# Reading a nanobody's interface with YneQ, mutation by mutation

The target is YneQ, from Bacillales: MAFGIKKEELNLWKAVVASGEVALLTHYWYDERFPQYNTVTKAGCSNRQKLIRWGKSHGLKEEWLHERECFPHFDLIGKQEEEIVQIERKSNNAVLINGIK

The starting nanobody, numbered sequentially rather than by an antibody scheme: QVKLQESGGGLVQPGGSLRLSCASSVPLSSDWNVGWYRQAPGKQRELVAGIYDRGIIKYADSVKGRFTISRDDAKNTVFLQMNSLTTEDTAVYYCNAAVIYYSRIDSYWGQGTQVTVSS

Here is the predicted structure of the unmutated complex.
Amino acid sequence: MAFGIKKEELNLWKAVVASGEVALLTHYWYDERFPQYNTVTKAGCSNRQKLIRWGKSHGLKEEWLHERECFPHFDLIGKQEEEIVQIERKSNNAVLINGIK
Amino acid sequence: QVKLQESGGGLVQPGGSLRLSCASSVPLSSDWNVGWYRQAPGKQRELVAGIYDRGIIKYADSVKGRFTISRDDAKNTVFLQMNSLTTEDTAVYYCNAAVIYYSRIDSYWGQGTQVTVSS
Repeated sequence: MAFGIKKEELNLWKAVVASGEVALLTHYWYDERFPQYNTVTKAGCSNRQKLIRWGKSHGLKEEWLHERECFPHFDLIGKQEEEIVQIERKSNNAVLINGIK
Repeated sequence: QVKLQESGGGLVQPGGSLRLSCASSVPLSSDWNVGWYRQAPGKQRELVAGIYDRGIIKYADSVKGRFTISRDDAKNTVFLQMNSLTTEDTAVYYCNAAVIYYSRIDSYWGQGTQVTVSS
């Protein structure tokens, strides 16, 4: 269950995504089955093909893409979320909106 | 598809012990979180004990020191040893197995086994 997004961070994420960049927004999330994890990271981009290519570089499959909201995005959870956020902190291929992770 | 079957419940006197078993229809790798949950009448389901990836084990405060969770991967079985039982432990006990794989969650529940602690 996701919570704790600041309005300003969400608006910034939307603006960066709309500009055609891959943007990552991390917010709190809780599921009692996974108490060792407390965040989810939304990775989005208005350019669907750019997002798919970015996702494949991290092992994400195209079929995991969510397209029902205003922008295509991946929802990243668990060990892979931690690994991807750490990689992107160093590589600067995506814009990290906040520093929760 | 994973199927989970709980067993070992029953009626027991206060101070007694029970050992619950949860058999999985398929092997579960260490990436799977496995756990025991319980639901008493009129209450929300609550975590009792869990074994999580990276070797993390967690217990509800109300059962610490009395209950022990373990898994036997050769038997595809998760156990809950329950000692020093009280009437407050009366509930249906459920087994859960769940895994996160990138952006997807798979989760399975057993049908539950009744534990009744009564003098």

Every structure and outcome here is a computer prediction, and nothing has been measured.

## Step 1: N33W+S107Y

If we swap in N33W+S107Y, does the binder hold onto the target any differently? Yes, it is predicted to lose much of its hold.

In the starting design, Asn33 in the CDR1 loop rests against target Phe34 and hydrogen-bonds to target Gln36 and the backbone of target Arg33. Ser107 in CDR3 also bonds to that arginine. With two bulky rings replacing these small polar groups, the binder cannot be placed reliably. Crowding is plausible, but neither mutation can be singled out. The starting design remains the incumbent, our best so far.

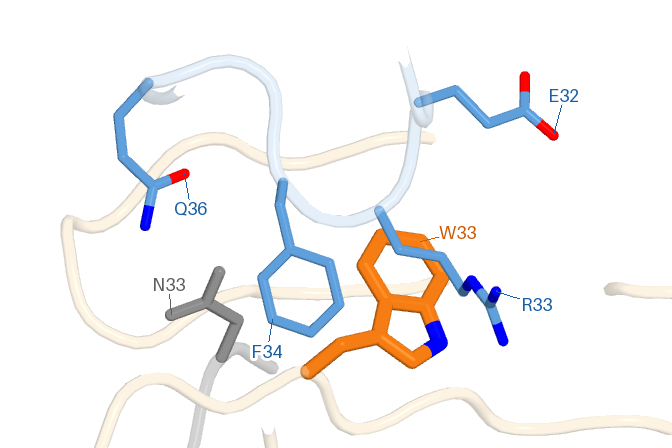
N33W, with the old side chain gray, the new one orange, and target Glu32, Arg33, Phe34 and Gln36 blue. Only one of the repeated predictions is pictured each time, with dashes for its possible hydrogen bonds; some don't hold up in repeat predictions, and the text doesn't count them.

## Step 2: R54T+Y102S

Does R54T+Y102S make this binder stickier? No, it is predicted to be less sticky, and the incumbent stays.

Tyr102 in CDR3 lies across target Gly59, Leu60, Trp64 and Gln80. Serine keeps the backbone hydrogen bond with target Ile77 but no longer reaches Gly59 or Leu60. Binder position 54, in CDR2, has little contact either way. The smaller covered surface may explain the loss, though the two mutations are not separated.

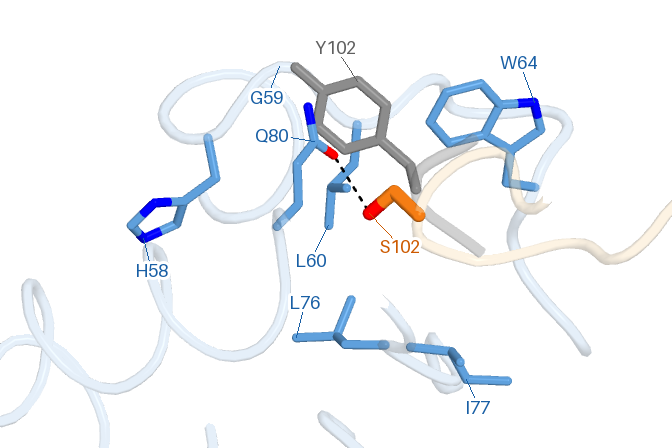
Y102S beside target Gly59, Leu60, Trp64, Ile77 and Gln80.

## Step 3: Y52F+V99R

Will the target be bound less tightly after Y52F+V99R? No, about equally tightly in the prediction, so the incumbent is kept.

Without its hydroxyl, the ring at CDR2 position 52 still sits on target Pro35 and now meets target Arg33. CDR3 position 99 only grazes target Phe34, whether valine or arginine. Hydrogen bonds to target Gln36 and Gln80 disappear elsewhere, with no evident net cost.

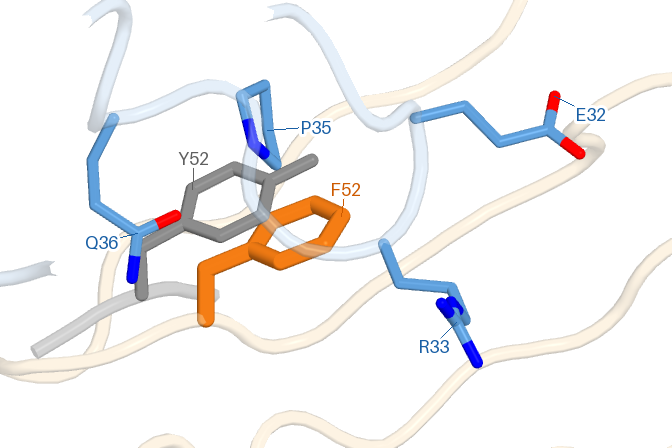
Y52F beside target Glu32, Arg33, Pro35 and Gln36.

## Step 4: N33Y

Does N33Y retain, exceed or fall short of the incumbent's binding? It is predicted to exceed it, and becomes the new incumbent.

Binder position 33 trades asparagine's hydrogen bonds for a ring laid against target Arg33 and Phe34. That arginine also gains packing from binder Tyr52 and a hydrogen bond from binder Asn96, while binder Asp53 loses its bonds to target Gln36 and Tyr37. Aromatic rings pair well with arginine's flat charged group, so this packing may be worth more than polar bonds that water could also supply.

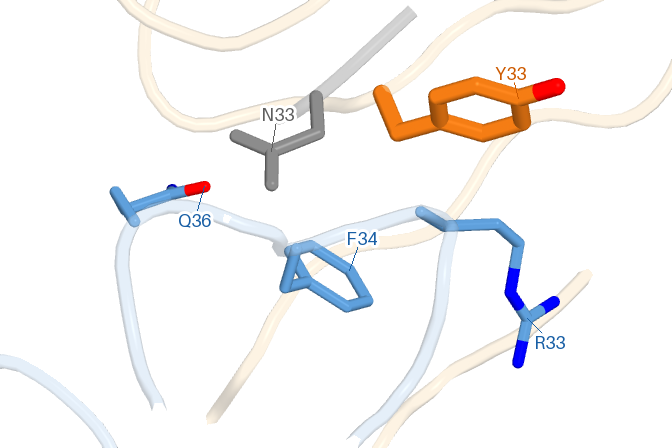
N33Y beside target Arg33, Phe34 and Gln36.

## Step 5: Y101P+Y102W

Is Y101P+Y102W harmful or helpful? Harmful, going by the prediction, so neither mutation is kept.

In CDR3, Tyr101 leans on target Trp64, a contact that proline gives up. Tryptophan at binder position 102 still meets target Trp64 and Gln80 but, despite its size, loses target Gly59 and Leu60. Either loss could matter, as could proline's restriction of the loop backbone.

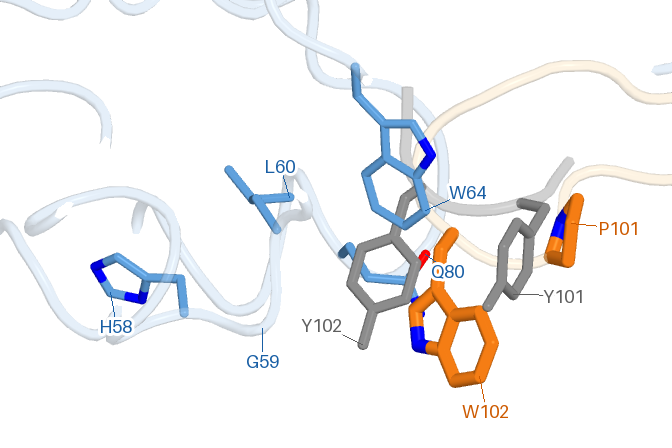
Y101P and Y102W beside target Gly59, Leu60, Trp64 and Gln80.

## Step 6: Y102G+S103L

With Y102G+S103L swapped in, does the binder hold on any differently? Yes, it is predicted to hold on better, and both mutations join the incumbent.

Glycine surrenders nearly all the packing of binder Tyr102. Next door in CDR3, however, Ser103 only brushes the target, whereas leucine settles against target Leu60, Trp64, Phe74, Asp75 and Leu76. A branched hydrocarbon suits this largely nonpolar patch. Leucine may supply the grip while glycine lets the loop adjust, but the gain belongs to the pair.

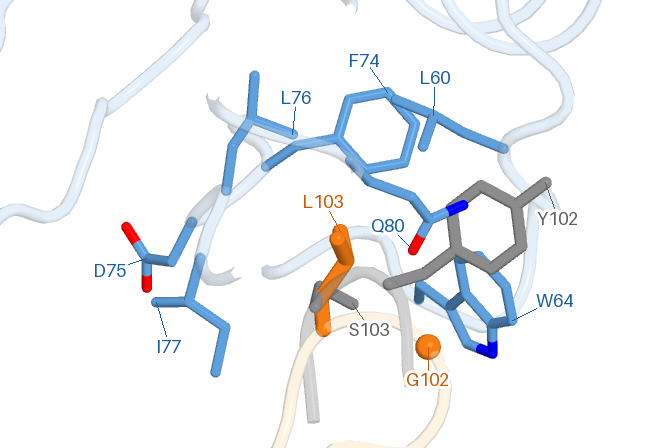
Y102G and S103L beside target Leu60, Trp64, Phe74, Leu76 and Gln80.

## Step 7: S107P

Does S107P make the binder stickier? No, it is predicted to be far less sticky, and is dropped.

Proline has no hydroxyl to continue the hydrogen bond from binder Ser107 to target Arg33, and the bond from binder Asn96 to that arginine goes too. Proline also removes a backbone NH, so distortion near the base of CDR3 may add to the damage.

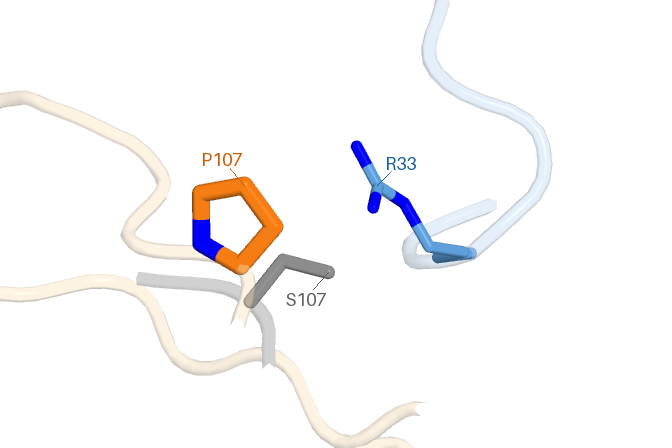
S107P beside target Arg33.

## Step 8: Y33L+V99G

Will the target be bound less tightly after Y33L+V99G? Yes, far less tightly by prediction, and the incumbent stands.

Leucine removes the binder ring that lies on target Arg33 and Phe34. Binder Val99 has little direct contact, but glycine there could loosen CDR3. No dependable arrangement of the complex emerges, so both explanations remain guesses.

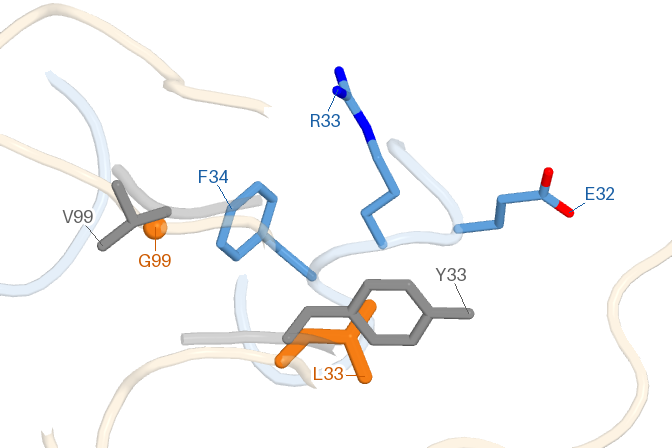
Y33L and V99G beside target Glu32, Arg33 and Phe34.

## Step 9: I100Y

Does I100Y match, exceed or fall short of the incumbent? Its predicted binding falls far short, and it is discarded.

Ile100 in CDR3 nestles among target Phe34, Tyr37 and Ile77. Changing this one residue leaves the binder without a well-defined position on the target. The site probably accommodates a compact, branched side chain much better than a long ring with a polar tip.

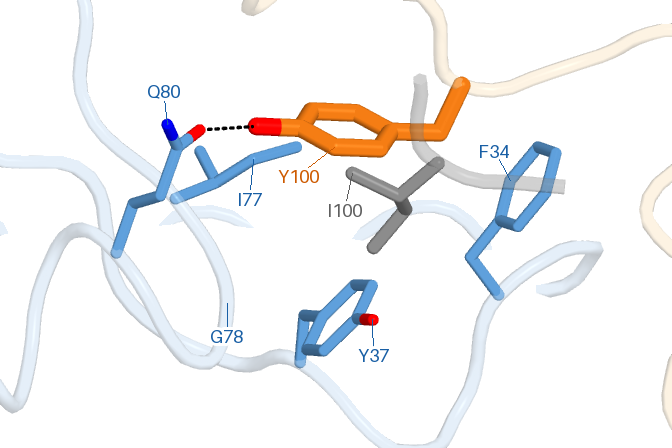
I100Y beside target Phe34, Tyr37, Ile77 and Gly78.

## Step 10: Y52A+D106Y

Is Y52A+D106Y harmful or helpful? Helpful, the prediction suggests, and this variant becomes the incumbent.

Alanine at binder position 52 keeps contact with target Pro35 but lets go of target Arg33. Binder Ile56 now reaches that proline too, and binder Lys58 forms a salt bridge with target Glu32. Some contacts lapse, including binder Tyr33 with target Phe34 and binder Asn96 with target Arg33. The smaller residue may let CDR2 settle differently. CDR3 position 106 makes no lasting contact before or after, though an indirect contribution cannot be excluded.

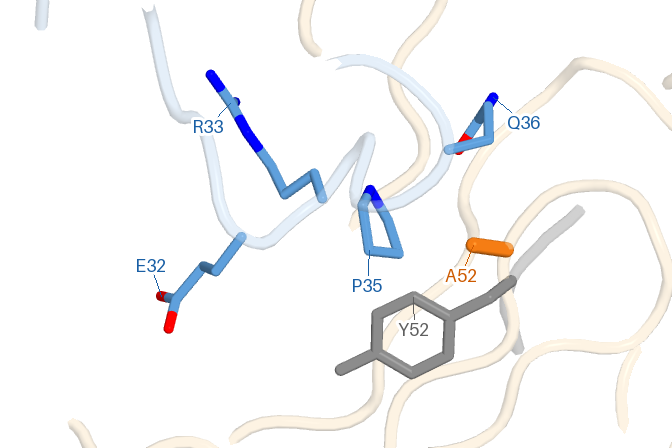
Y52A beside target Glu32, Arg33, Pro35 and Gln36.

## Step 11: Y33S+S107P

If we bring in Y33S+S107P, does the binder's hold change? Yes, its predicted hold weakens greatly, and the incumbent stays.

Serine takes away the binder ring resting on target Arg33, and the resulting complex is too uncertain to read. Binder Ser107 hardly reaches that arginine in this incumbent, but S107P is damaging alone in step 7, so we cannot assign the whole loss to Y33S.

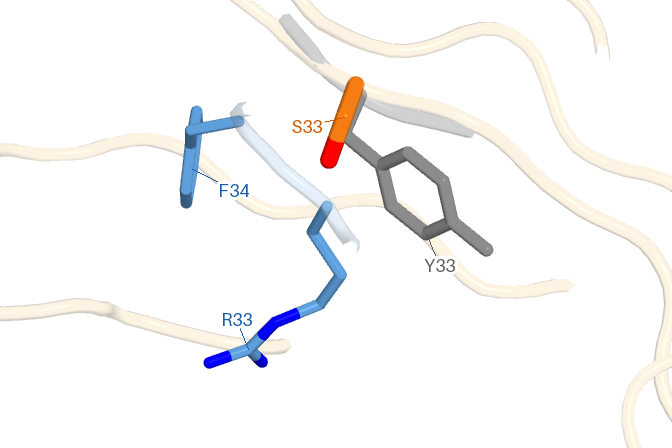
Y33S, laid onto the earlier design's pose, beside target Arg33 and Phe34.

## Step 12: Y33K

Does Y33K make the binder stickier? No, far less sticky as modelled, so tyrosine stays.

Where binder Tyr33 presses on target Arg33, lysine only skims it, plausibly because the two positive charges repel. Binder Ala52 and Ile56 also leave target Pro35, and the salt bridge to target Glu32 breaks. New contacts with target Gln36 and Asp75 evidently do not compensate.

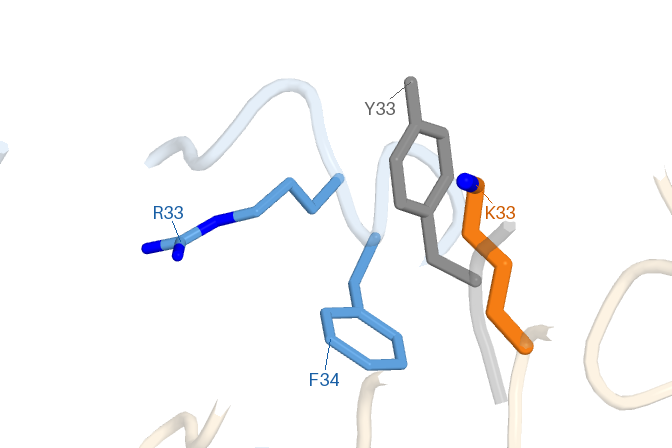
Y33K beside target Arg33 and Phe34.

## Step 13: D31G+R104Y

Will D31G+R104Y leave the target less tightly bound? Yes, the computed binding is weaker, and neither mutation is carried forward.

Arg104 in CDR3 just grazes target Ile77, while tyrosine lies against target Trp64 and His66 and hydrogen-bonds to the Trp64 backbone. CDR1 position 31 stays at the fringe of target Phe34. Binder Ala98 loses its packing on that phenylalanine, which may matter, but with so much gained the contacts do not clearly explain the decline.

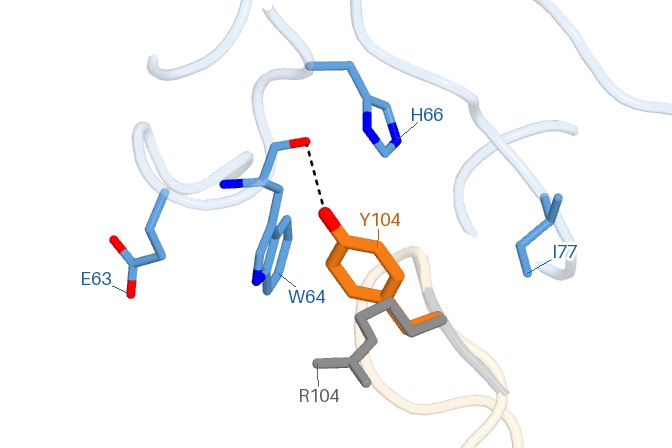
R104Y beside target Glu63, Trp64, His66 and Ile77.

## Step 14: D53S+G102W

Does D53S+G102W retain the incumbent's binding, exceed it or fall short? It is predicted to fall short, and is set aside.

Both new binder residues add contacts: Ser53 in CDR2 engages target Arg33, Phe34 and Gln36, and Trp102 covers target Gly59, Leu60, Trp64 and Gln80. Meanwhile binder Ile56, Ala98 and Leu103 lose their packing on target Pro35, Phe34 and Phe74, respectively. The additions may come at the expense of a better existing fit.

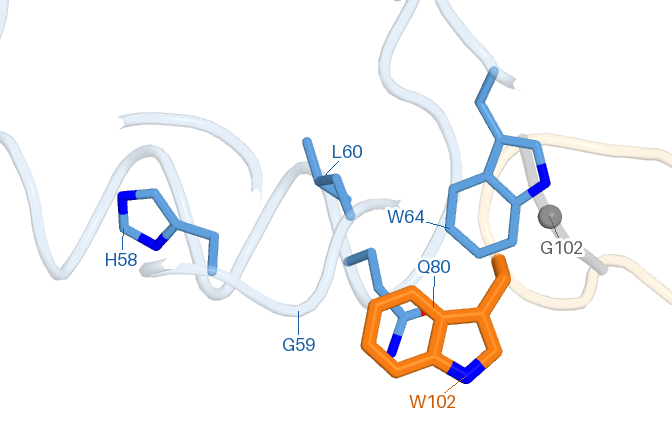
G102W beside target Gly59, Leu60, Trp64 and Gln80.

## Step 15: A98G

Is A98G harmful or helpful? Apparently harmful to predicted binding, so alanine is kept.

The methyl group of Ala98 in CDR3 rests on target Phe34, which glycine scarcely reaches. Binder Tyr33 and Asp53 gain contact with that ring without rescuing the design. This echoes steps 13 and 14 and suggests that the small contact matters, although glycine's flexibility could also contribute.

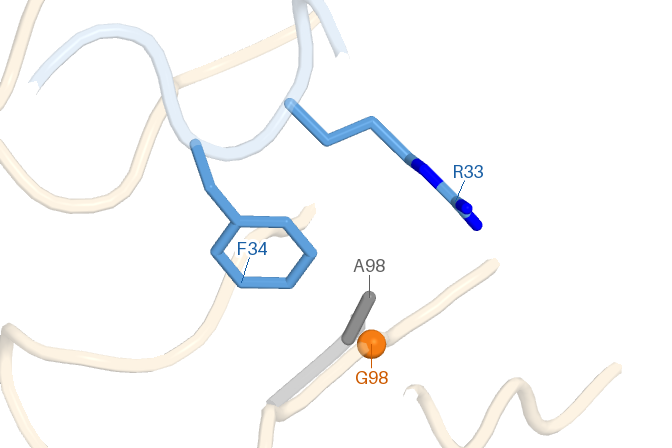
A98G beside target Arg33 and Phe34.

## Step 16: Y33W+L103D

If we swap in Y33W+L103D, does the binder hold on any differently? Yes, it is expected to lose a great deal of its hold, and the incumbent remains.

Binder Leu103 contacts target Leu60, Trp64, Phe74, Leu76 and Gln80. Aspartate keeps only Trp64 and adds a hydrogen bond to target His66. Burying a charge in a nonpolar patch is costly, making L103D a likely cause. Binder Trp33 still lies on target Arg33 but may share the blame, and binder Ala98 again loses its packing on target Phe34.

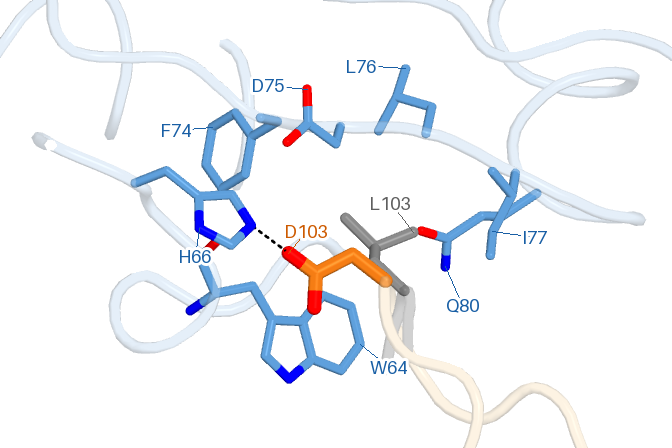
L103D beside target Trp64, His66, Phe74, Leu76 and Gln80.

## What YneQ wants from a binder

The best design overall is the incumbent from step 10, carrying N33Y+Y52A+Y102G+S103L+D106Y. It is predicted to bind far better than the start, with a confidently modelled interface.

Its sequence is: QVKLQESGGGLVQPGGSLRLSCASSVPLSSDWYVGWYRQAPGKQRELVAGIADRGIIKYADSVKGRFTISRDDAKNTVFLQMNSLTTEDTAVYYCNAAVIYGLRIYSYWGQGTQVTVSS

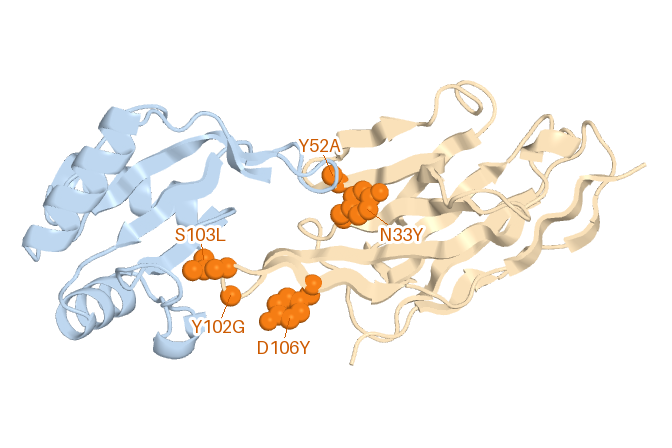
The final complex, with the target pale blue, the binder pale orange and side chains that differ from the start as orange spheres.

The predictions favor compact nonpolar side chains in CDR3: Ala98 on target Phe34, Ile100 among target Phe34, Tyr37 and Ile77, and Leu103 on the patch around target Leu60, Trp64, Phe74 and Leu76, with glycine beside it at binder position 102. Binder Ile105 covers target Trp29 and Phe34, though it is never varied. In CDR1 they favor Tyr33 against target Arg33. In CDR2, a small Ala52 shares target Pro35 with binder Ile56, while binder Lys58 pairs with target Glu32.

On the binder, they argue against lysine at 33, glycine at 98, tyrosine at 100 and proline at 107, each tried alone, and less directly against aspartate at 103. Extra contacts do not guarantee a better prediction, so be wary of adding large rings when the existing packing is lost in exchange.